# A nanobody on the helix and strand surface of a GyrI-like domain

The chemical problem here is a surface of mixed character. The target, a GyrI-like small molecule binding domain-containing protein from Streptomyces, presents helices bearing both charged and aliphatic side chains, next to strands and loops dotted with glycine. A binder has to cover the nonpolar parts without stranding the polar groups among them.

Target sequence: MRYRIVEKEEFRVVGRKARVPLVHEGGNPAIAGFVRGIGPETLGRITALSDQGPAGIVGVSDRLDPSRAEGTELDYHHGVVTCAEAPEDMDVLAVPAGI

Starting nanobody: QVQLVESGGGLVQAGGSLRLSCAASGRTDNIYLMGWFRQAQGKEREFVATIIVSGGSAYYTNSVKGRFTISRDDATNTVYLQMNSLKPEDTAIYYCAAYVDDDSGVYYWSEEDNYWGQGTQVTVSS

In silico complex, binder last:
Amino acid sequence: MRYRIVEKEEFRVVGRKARVPLVHEGGNPAIAGFVRGIGPETLGRITALSDQGPAGIVGVSDRLDPSRAEGTELDYHHGVVTCAEAPEDMDVLAVPAGI
Amino acid sequence: QVQLVESGGGLVQAGGSLRLSCAASGRTDNIYLMGWFRQAQGKEREFVATIIVSGGSAYYTNSVKGRFTISRDDATNTVYLQMNSLKPEDTAIYYCAAYVDDDSGVYYWSEEDNYWGQGTQVTVSS
């Protein structure tokens, strides 16, 4: 496993987000349905913003319920790591410097 | 499962041209996007270009716009990257990648989940 430490720069995940239930075991049907609904044109536009490592699309969860209990909600972000300005029709998750 | 095979790399002088090919085989009916990434020695892999399988829209990183053209042959599931006006900073291993929707909804671009192929070396000398 390769360590990555971002010490000097904050970065963002830009893409689309959905509020979904937390699922502890197996796949998450709400995430799968959400991702399929984004569509290839929007995925292409998201991909083109990728300018920081790791390259390509990533999935990141945020705003979890403190209990972490199954069925509680979270924001799932499907996007790219970028320093570029986000288009108006996309969602932004700001990630502080560091892990 | 999709399999991607890159070819067409080589050594070229600055200002020259190369055309890379990526042939997709295996399961190809679930590919949404195909594209190219590159990795220069000592650097992280970076996005270069992508093409949407339906409709053929193409997107590029800023440093290659106007010089590189991505295209796709529908009949052969092959994607090409035409690289013109090459510069030494274009030197890298070029990797083909596909974004797929499998039965579980997993996308293909993640390094943890997918094989990027072996890559093809492009070297641009000044």

All structures here are modeled, so every effect on binding is a prediction rather than a measurement. Numbering runs sequentially along each chain, without an antibody scheme. Each candidate is built on and compared with the parent sequence, the best design up to that point.

## The loops facing the helices

Carrying serine 54 to arginine, aspartate 101 to serine, aspartate 102 to leucine and tyrosine 107 to phenylalanine, the first candidate is predicted to bind far worse than the parent sequence. In the parent's CDR3, Asp101 forms a salt bridge with target Arg36, and the Asp102 backbone hydrogen bonds to the same arginine. The variant has no reliable pose, so the lost charge pair is only a suspect.

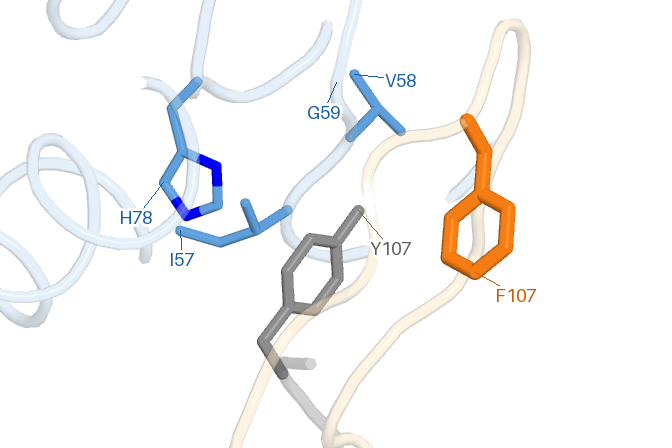
Tyrosine 107 to phenylalanine, overlaid on the parent pose near target Ile57, Val58, Gly59 and His78, with the old side chain gray, the new one orange and the target blue. In every panel, a dashed line is a polar contact in that particular model; the text follows the consensus of the predictions, so the two can differ.

Per the model, combining serine 54 to valine, serine 57 to histidine, aspartate 101 to tyrosine and tyrosine 107 to tryptophan probably impairs recognition severely. The salt bridge is again removed, along with the serine at 57 in CDR2 that hydrogen bonds to target Glu41. No dependable complex emerges to separate these effects.

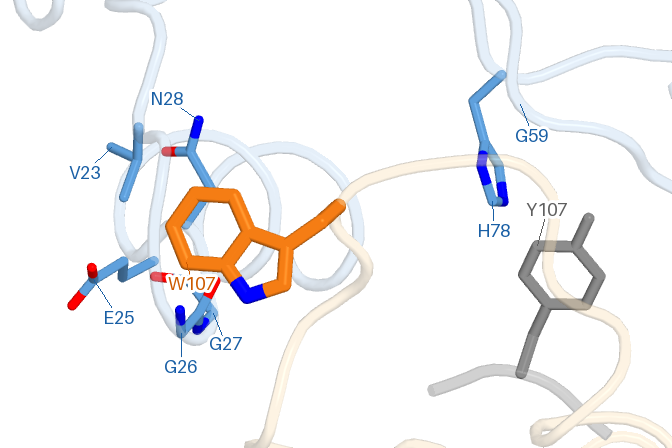
Tyrosine 107 to tryptophan, overlaid on the parent pose near target Val23, Glu25 to Asn28 and His78.

Against the parent sequence, tyrosine 32 to aspartate with tyrosine 59 to alanine likely loses heavily on binding. The parent's Tyr32, in CDR1, rests on target Pro40, while its Tyr59 lies over Gly44, Arg45 and Ala48 and hydrogen bonds to Glu41. Stripping two rings from this helix may explain why the model cannot place the variant.

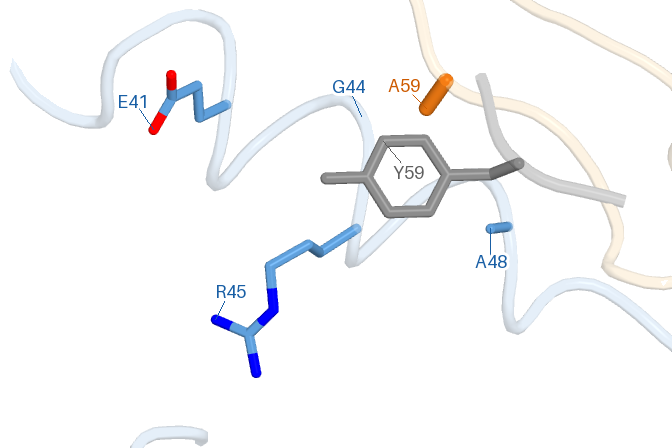
Tyrosine 59 to alanine, with target Glu41, Gly44, Arg45 and Ala48.

Once tyrosine 32 to valine and leucine 33 to valine are introduced, the predicted interaction weakens sharply. The original pair covers target Pro40 and Leu43. Valine keeps the nonpolar character but may lack the reach, although the pose is too uncertain to check.

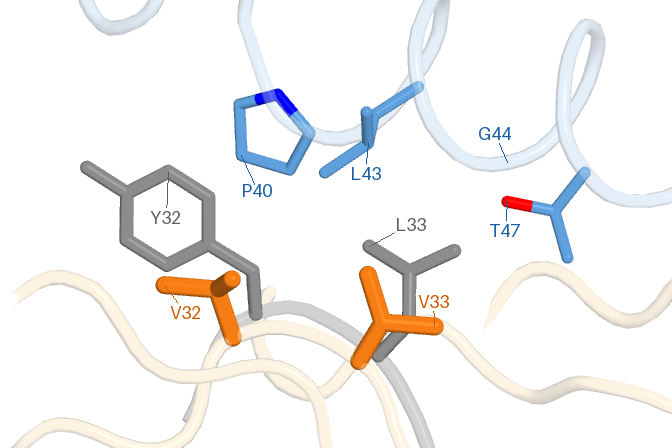
Tyrosine 32 and leucine 33 to valine, with target Pro40, Leu43, Gly44 and Thr47.

Carrying tyrosine 32 to tryptophan and serine 110 to glycine, the binder is improved in predicted binding. Where the tyrosine meets only target Pro40, the indole spreads across Arg36, Gly39, Pro40 and Leu43. Position 110 makes no stable contact before or after, so the broader ring is the natural explanation, though glycine could also alter the loop. This candidate becomes the parent sequence.

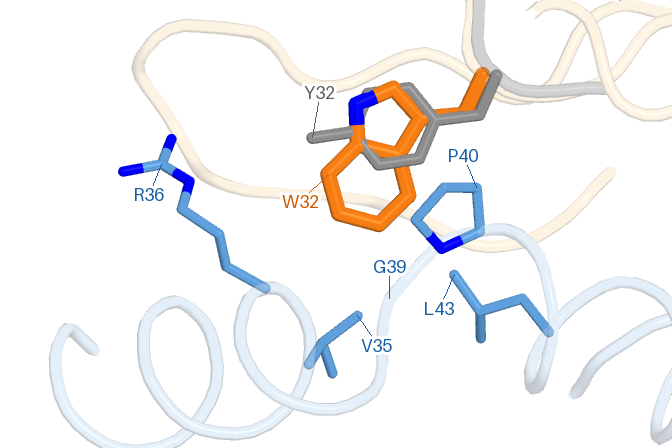
Tyrosine 32 to tryptophan, with target Val35, Arg36, Gly39, Pro40 and Leu43.

## CDR3 and the strand surface

The affinity of the variant with valine 106 to tyrosine and tyrosine 108 to isoleucine is estimated to be lower than the parent's. The binder's Tyr108 lies along target Ile57, Val58 and Gly59, and isoleucine keeps none of this. The pose shifts, Trp109 of the binder leaves target Ile57, and the new Tyr106 reaches target Gly26 and Gly27, apparently too little to compensate.

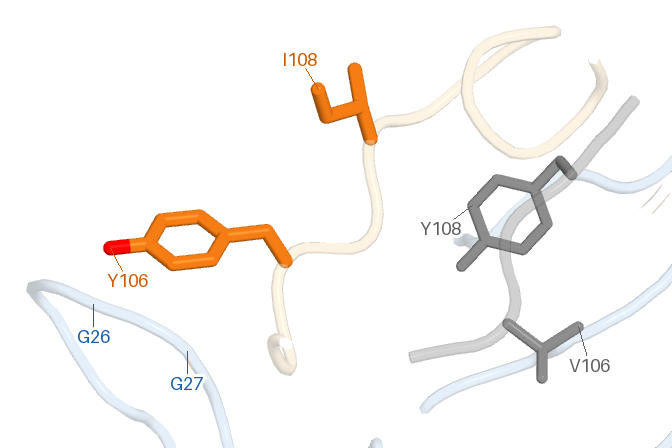
Valine 106 to tyrosine and tyrosine 108 to isoleucine near target Gly26 and Gly27, with the parent overlaid on the new pose.

Carrying serine 54 to valine and glutamate 111 to tyrosine, the binder is expected to bind worse than the parent sequence. Ser54 only grazes target Pro40, and neither replacement finds a steady partner. The pose moves, trading some contacts for others, but nothing at the mutated positions explains the decline.

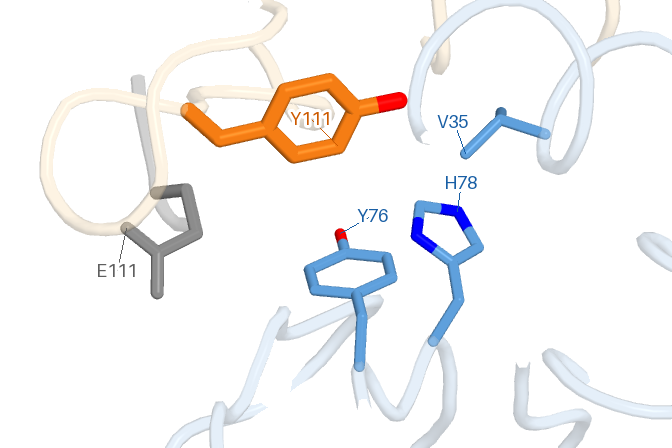
Glutamate 111 to tyrosine near target Val35, Tyr76 and His78, with the parent overlaid on the new pose.

Per the model, tyrosine 99 to proline, aspartate 101 to tyrosine, tyrosine 107 to lysine and glutamate 111 to arginine together probably cripple recognition. The parent's Tyr99 sits against target Leu43 and Ile57 and hydrogen bonds to His78. Proline cannot supply that bond and constrains the backbone, and the salt bridge to target Arg36 is removed too. No credible pose remains to apportion the damage.

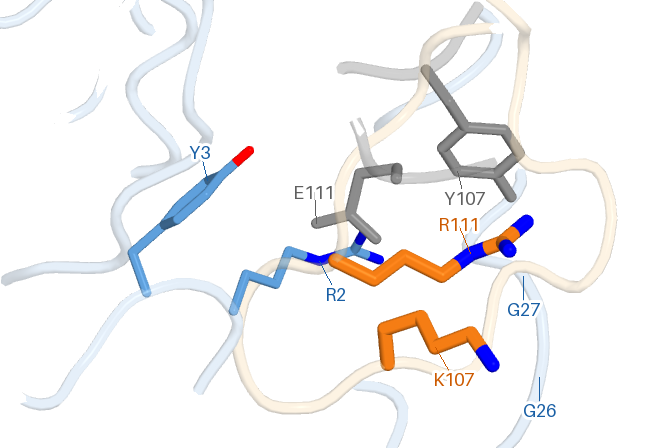
Tyrosine 107 to lysine and glutamate 111 to arginine, overlaid on the parent pose near target Arg2, Tyr3, Gly26 and Gly27.

Against the parent sequence, tyrosine 108 to phenylalanine with glutamate 111 to lysine likely ties on binding. The ring stays on target Ile57 and Val58, exchanging Gly59 for His78, which suggests that the hydroxyl matters little in this pose. Position 111 stays out of contact with either charge. The parent is kept.

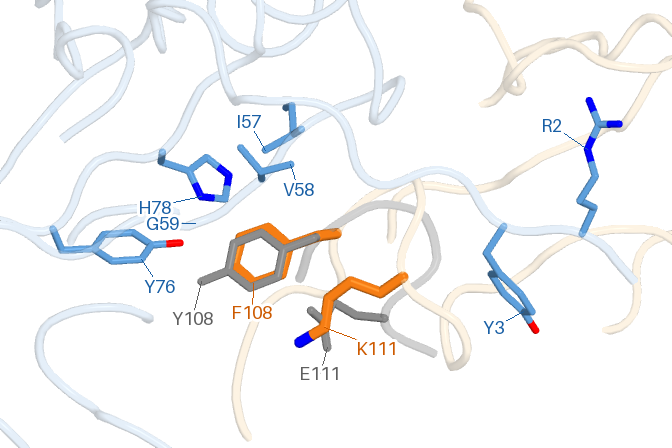
Tyrosine 108 to phenylalanine and glutamate 111 to lysine, with target Arg2, Tyr3, Ile57 to Gly59, Tyr76 and His78.

## Where the helices meet the strands

Once tryptophan 32 to alanine, tyrosine 59 to tryptophan, tyrosine 99 to leucine and tryptophan 109 to leucine are introduced, the modeled interaction weakens. In a shifted pose, the binder's Ala32 gives up the helix and Leu109 gives up target Gly56 and Ile57. Leu99 retains the tyrosine's packing but not its bond to target His78. Trp59 adds packing on target Glu41, seemingly outweighed by these losses.

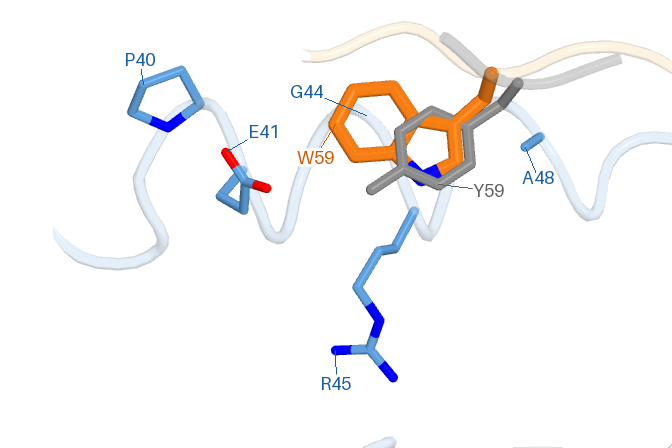
Tyrosine 59 to tryptophan, with target Pro40, Glu41, Gly44, Arg45 and Ala48.

Carrying isoleucine 52 to valine, aspartate 103 to glutamate, glutamate 112 to tyrosine and aspartate 113 to phenylalanine, the binder is improved in predicted binding. Two acids with no steady contacts become engaged rings. Tyr112 covers target Ile57, Val58, Gly59 and His78 and hydrogen bonds to Tyr76, while Phe113 lies on target Thr47, Gly56 and Ile57.

The pose shifts, and the binder's backbone at 110 and 112 now hydrogen bonds to that of target Gly59 and Ile57, respectively, much as neighboring strands pair. Val52 keeps the contacts with target Pro40 and Glu41, and Glu103 just brushes the target. The rings look like the main contributors, but neither is tested alone. All four mutations carry forward.

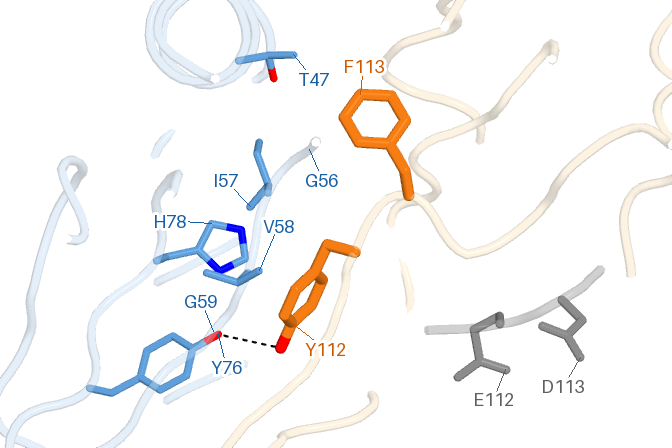
Glutamate 112 to tyrosine and aspartate 113 to phenylalanine near target Thr47, Gly56 to Gly59, Tyr76 and His78, with the parent overlaid on the new pose.

With glycine 55 to arginine and glutamate 103 to threonine, affinity is estimated to be close to that of the new parent. Arg55 leans on target Glu41 without forming a salt bridge, and Thr103 settles against target Ala32 and Val35. These added contacts seem to buy little, and neither mutation is retained.

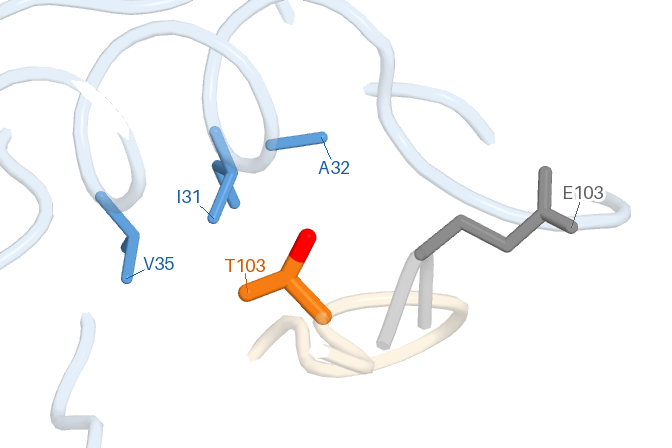
Glutamate 103 to threonine, with target Ile31, Ala32 and Val35.

## The middle and end of CDR3

Carrying tyrosine 99 to arginine and tyrosine 107 to asparagine, the binder is predicted to bind far worse than the parent sequence. Arg99 loses all steady contact, plausibly because a charge suits target Leu43 and Ile57 poorly. Tyr107 in this parent packs on target Val23 and hydrogen bonds to its backbone and to Ser61, whereas asparagine merely skims Gly27. Either loss could contribute.

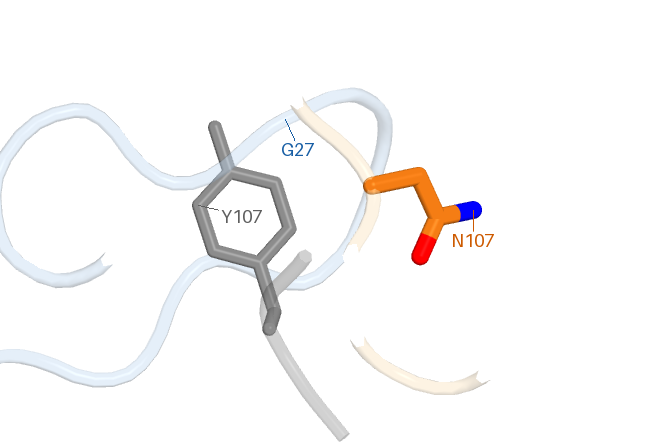
Tyrosine 107 to asparagine near target Gly27, with the parent overlaid on the new pose.

Per the model, valine 106 to tyrosine with tyrosine 107 to serine probably enhances recognition. Ser107 surrenders the tyrosine's contacts, but Tyr106 packs on target Ile31, Ala32, Val35 and His78, where valine hardly reached the surface. The binder's Glu103 also gains a salt bridge to target Arg36, while its Tyr112 loses the bond to target Tyr76. Tyr106 appeared earlier in a losing candidate, facing a different patch, so its value seems to depend on the surrounding loop. This pair joins the parent sequence.

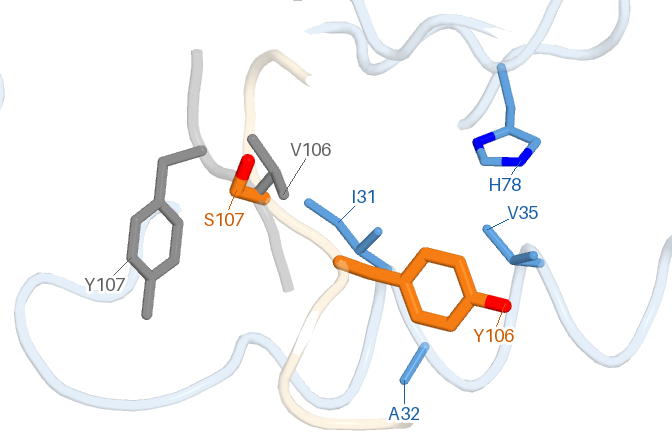
Valine 106 to tyrosine and tyrosine 107 to serine near target Ile31, Ala32, Val35 and His78, with the parent overlaid on the new pose.

Against the parent sequence, serine 107 to tyrosine with phenylalanine 113 to asparagine likely loses by a wide margin. Asn113 abandons target Thr47, Gly56 and Ile57. The restored Tyr107 packs only on target Ile31, and its neighbor Tyr106 comes off target Ala32 and Val35. Crowding between the adjacent rings may compound the loss of the phenylalanine.

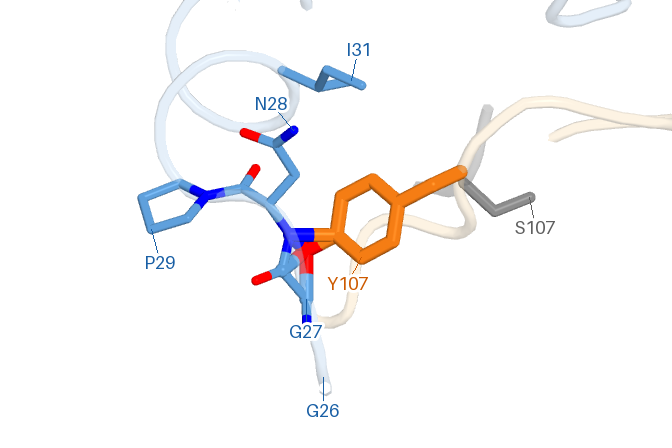
Serine 107 to tyrosine, with target Gly26 to Pro29 and Ile31.

Once glutamate 103 to glycine and tyrosine 112 to isoleucine are introduced, the computed interaction weakens. Glycine forfeits both the packing and the salt bridge at target Arg36. Ile112 preserves the backbone bond to target Ile57 and most of the packing, missing only Gly59, so the lost acid may be the larger cost.

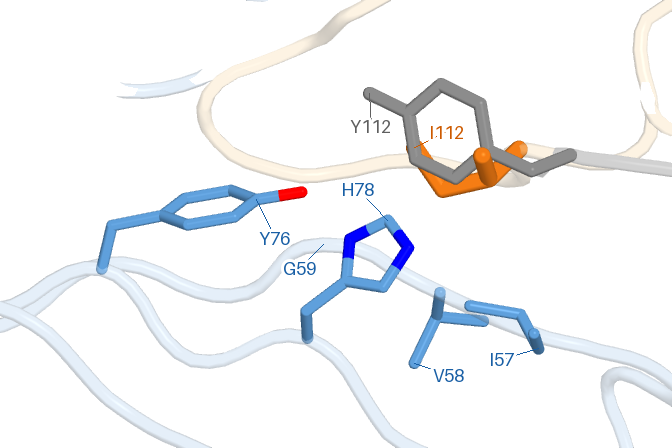
Tyrosine 112 to isoleucine, with target Ile57, Val58, Gly59, Tyr76 and His78.

Carrying tyrosine 108 to isoleucine and tyrosine 112 to aspartate, the binder is greatly impaired in predicted binding. By now Tyr108 sits among target Leu22, Asn28, Ile31 and Leu74, hydrogen bonding to Asn28, the Val23 backbone and Ser61. Isoleucine holds on to Ser61 alone. Asp112 gains a hydrogen bond to target His78 but uncovers Val58 and Gly59. Both positions keep their main-chain pairing, which points to the lost side-chain contacts as the cause.

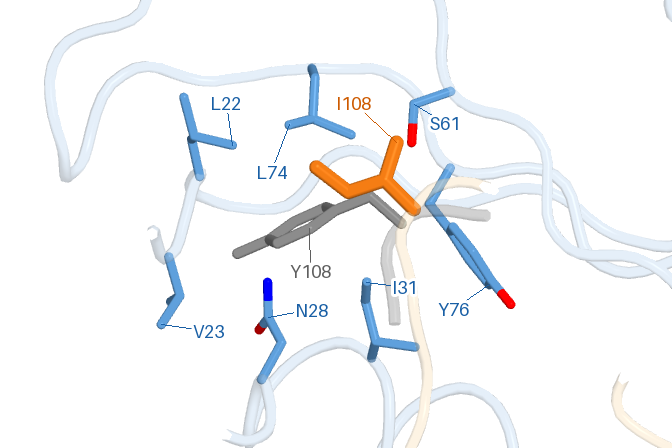
Tyrosine 108 to isoleucine, with target Leu22, Val23, Asn28, Ile31, Ser61, Leu74 and Tyr76.

## What this surface favors

The best design is the parent that acquired Tyr106 and Ser107, on top of Trp32, Val52, Glu103, Gly110, Tyr112 and Phe113. Its modeled interface is confident, and it is predicted to bind far better than the starting nanobody.

Final sequence: QVQLVESGGGLVQAGGSLRLSCAASGRTDNIWLMGWFRQAQGKEREFVATIVVSGGSAYYTNSVKGRFTISRDDATNTVYLQMNSLKPEDTAIYYCAAYVDDESGYSYWGEYFNYWGQGTQVTVSS

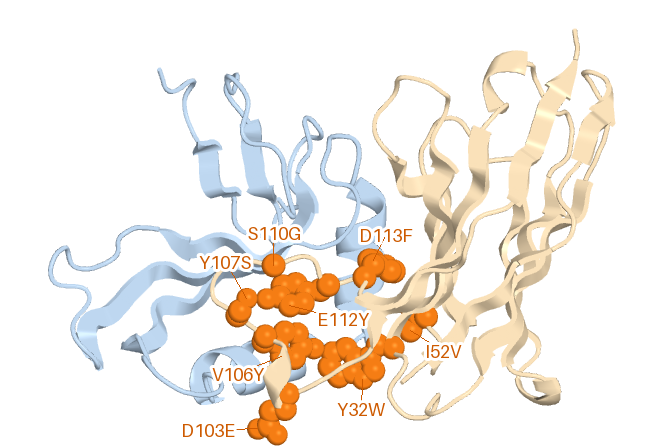
The final complex, with the target pale blue, the binder pale orange and side chains that differ from the start as orange spheres.

The predictions favor broad rings on the helices: tryptophan at binder position 32 over target Pro40 and Leu43, an aromatic at 59 over target Gly44 to Ala48, and tyrosine at 106 against target Ile31 to Val35, with a small neighbor at 107. The binder's Leu33 and framework Phe37 and Phe47 extend this nonpolar cover. Acids at 101 and 103 suit target Arg36, and hydroxyls at 57 and 59 suit target Glu41.

Toward the strands, the model favors binder tyrosines at 99 and 108, which both pack and hydrogen bond, a nonpolar side chain at 112 and phenylalanine at 113. The binder's backbone at 108, 110 and 112 pairs with target Ser61, Gly59 and Ile57. Since every candidate combines mutations, these preferences remain inferences. They argue against shrinking the side chains at 32 and 108, removing the acids that engage target Arg36, or putting charged or small polar groups at 99, 112 and 113, around target Ile57.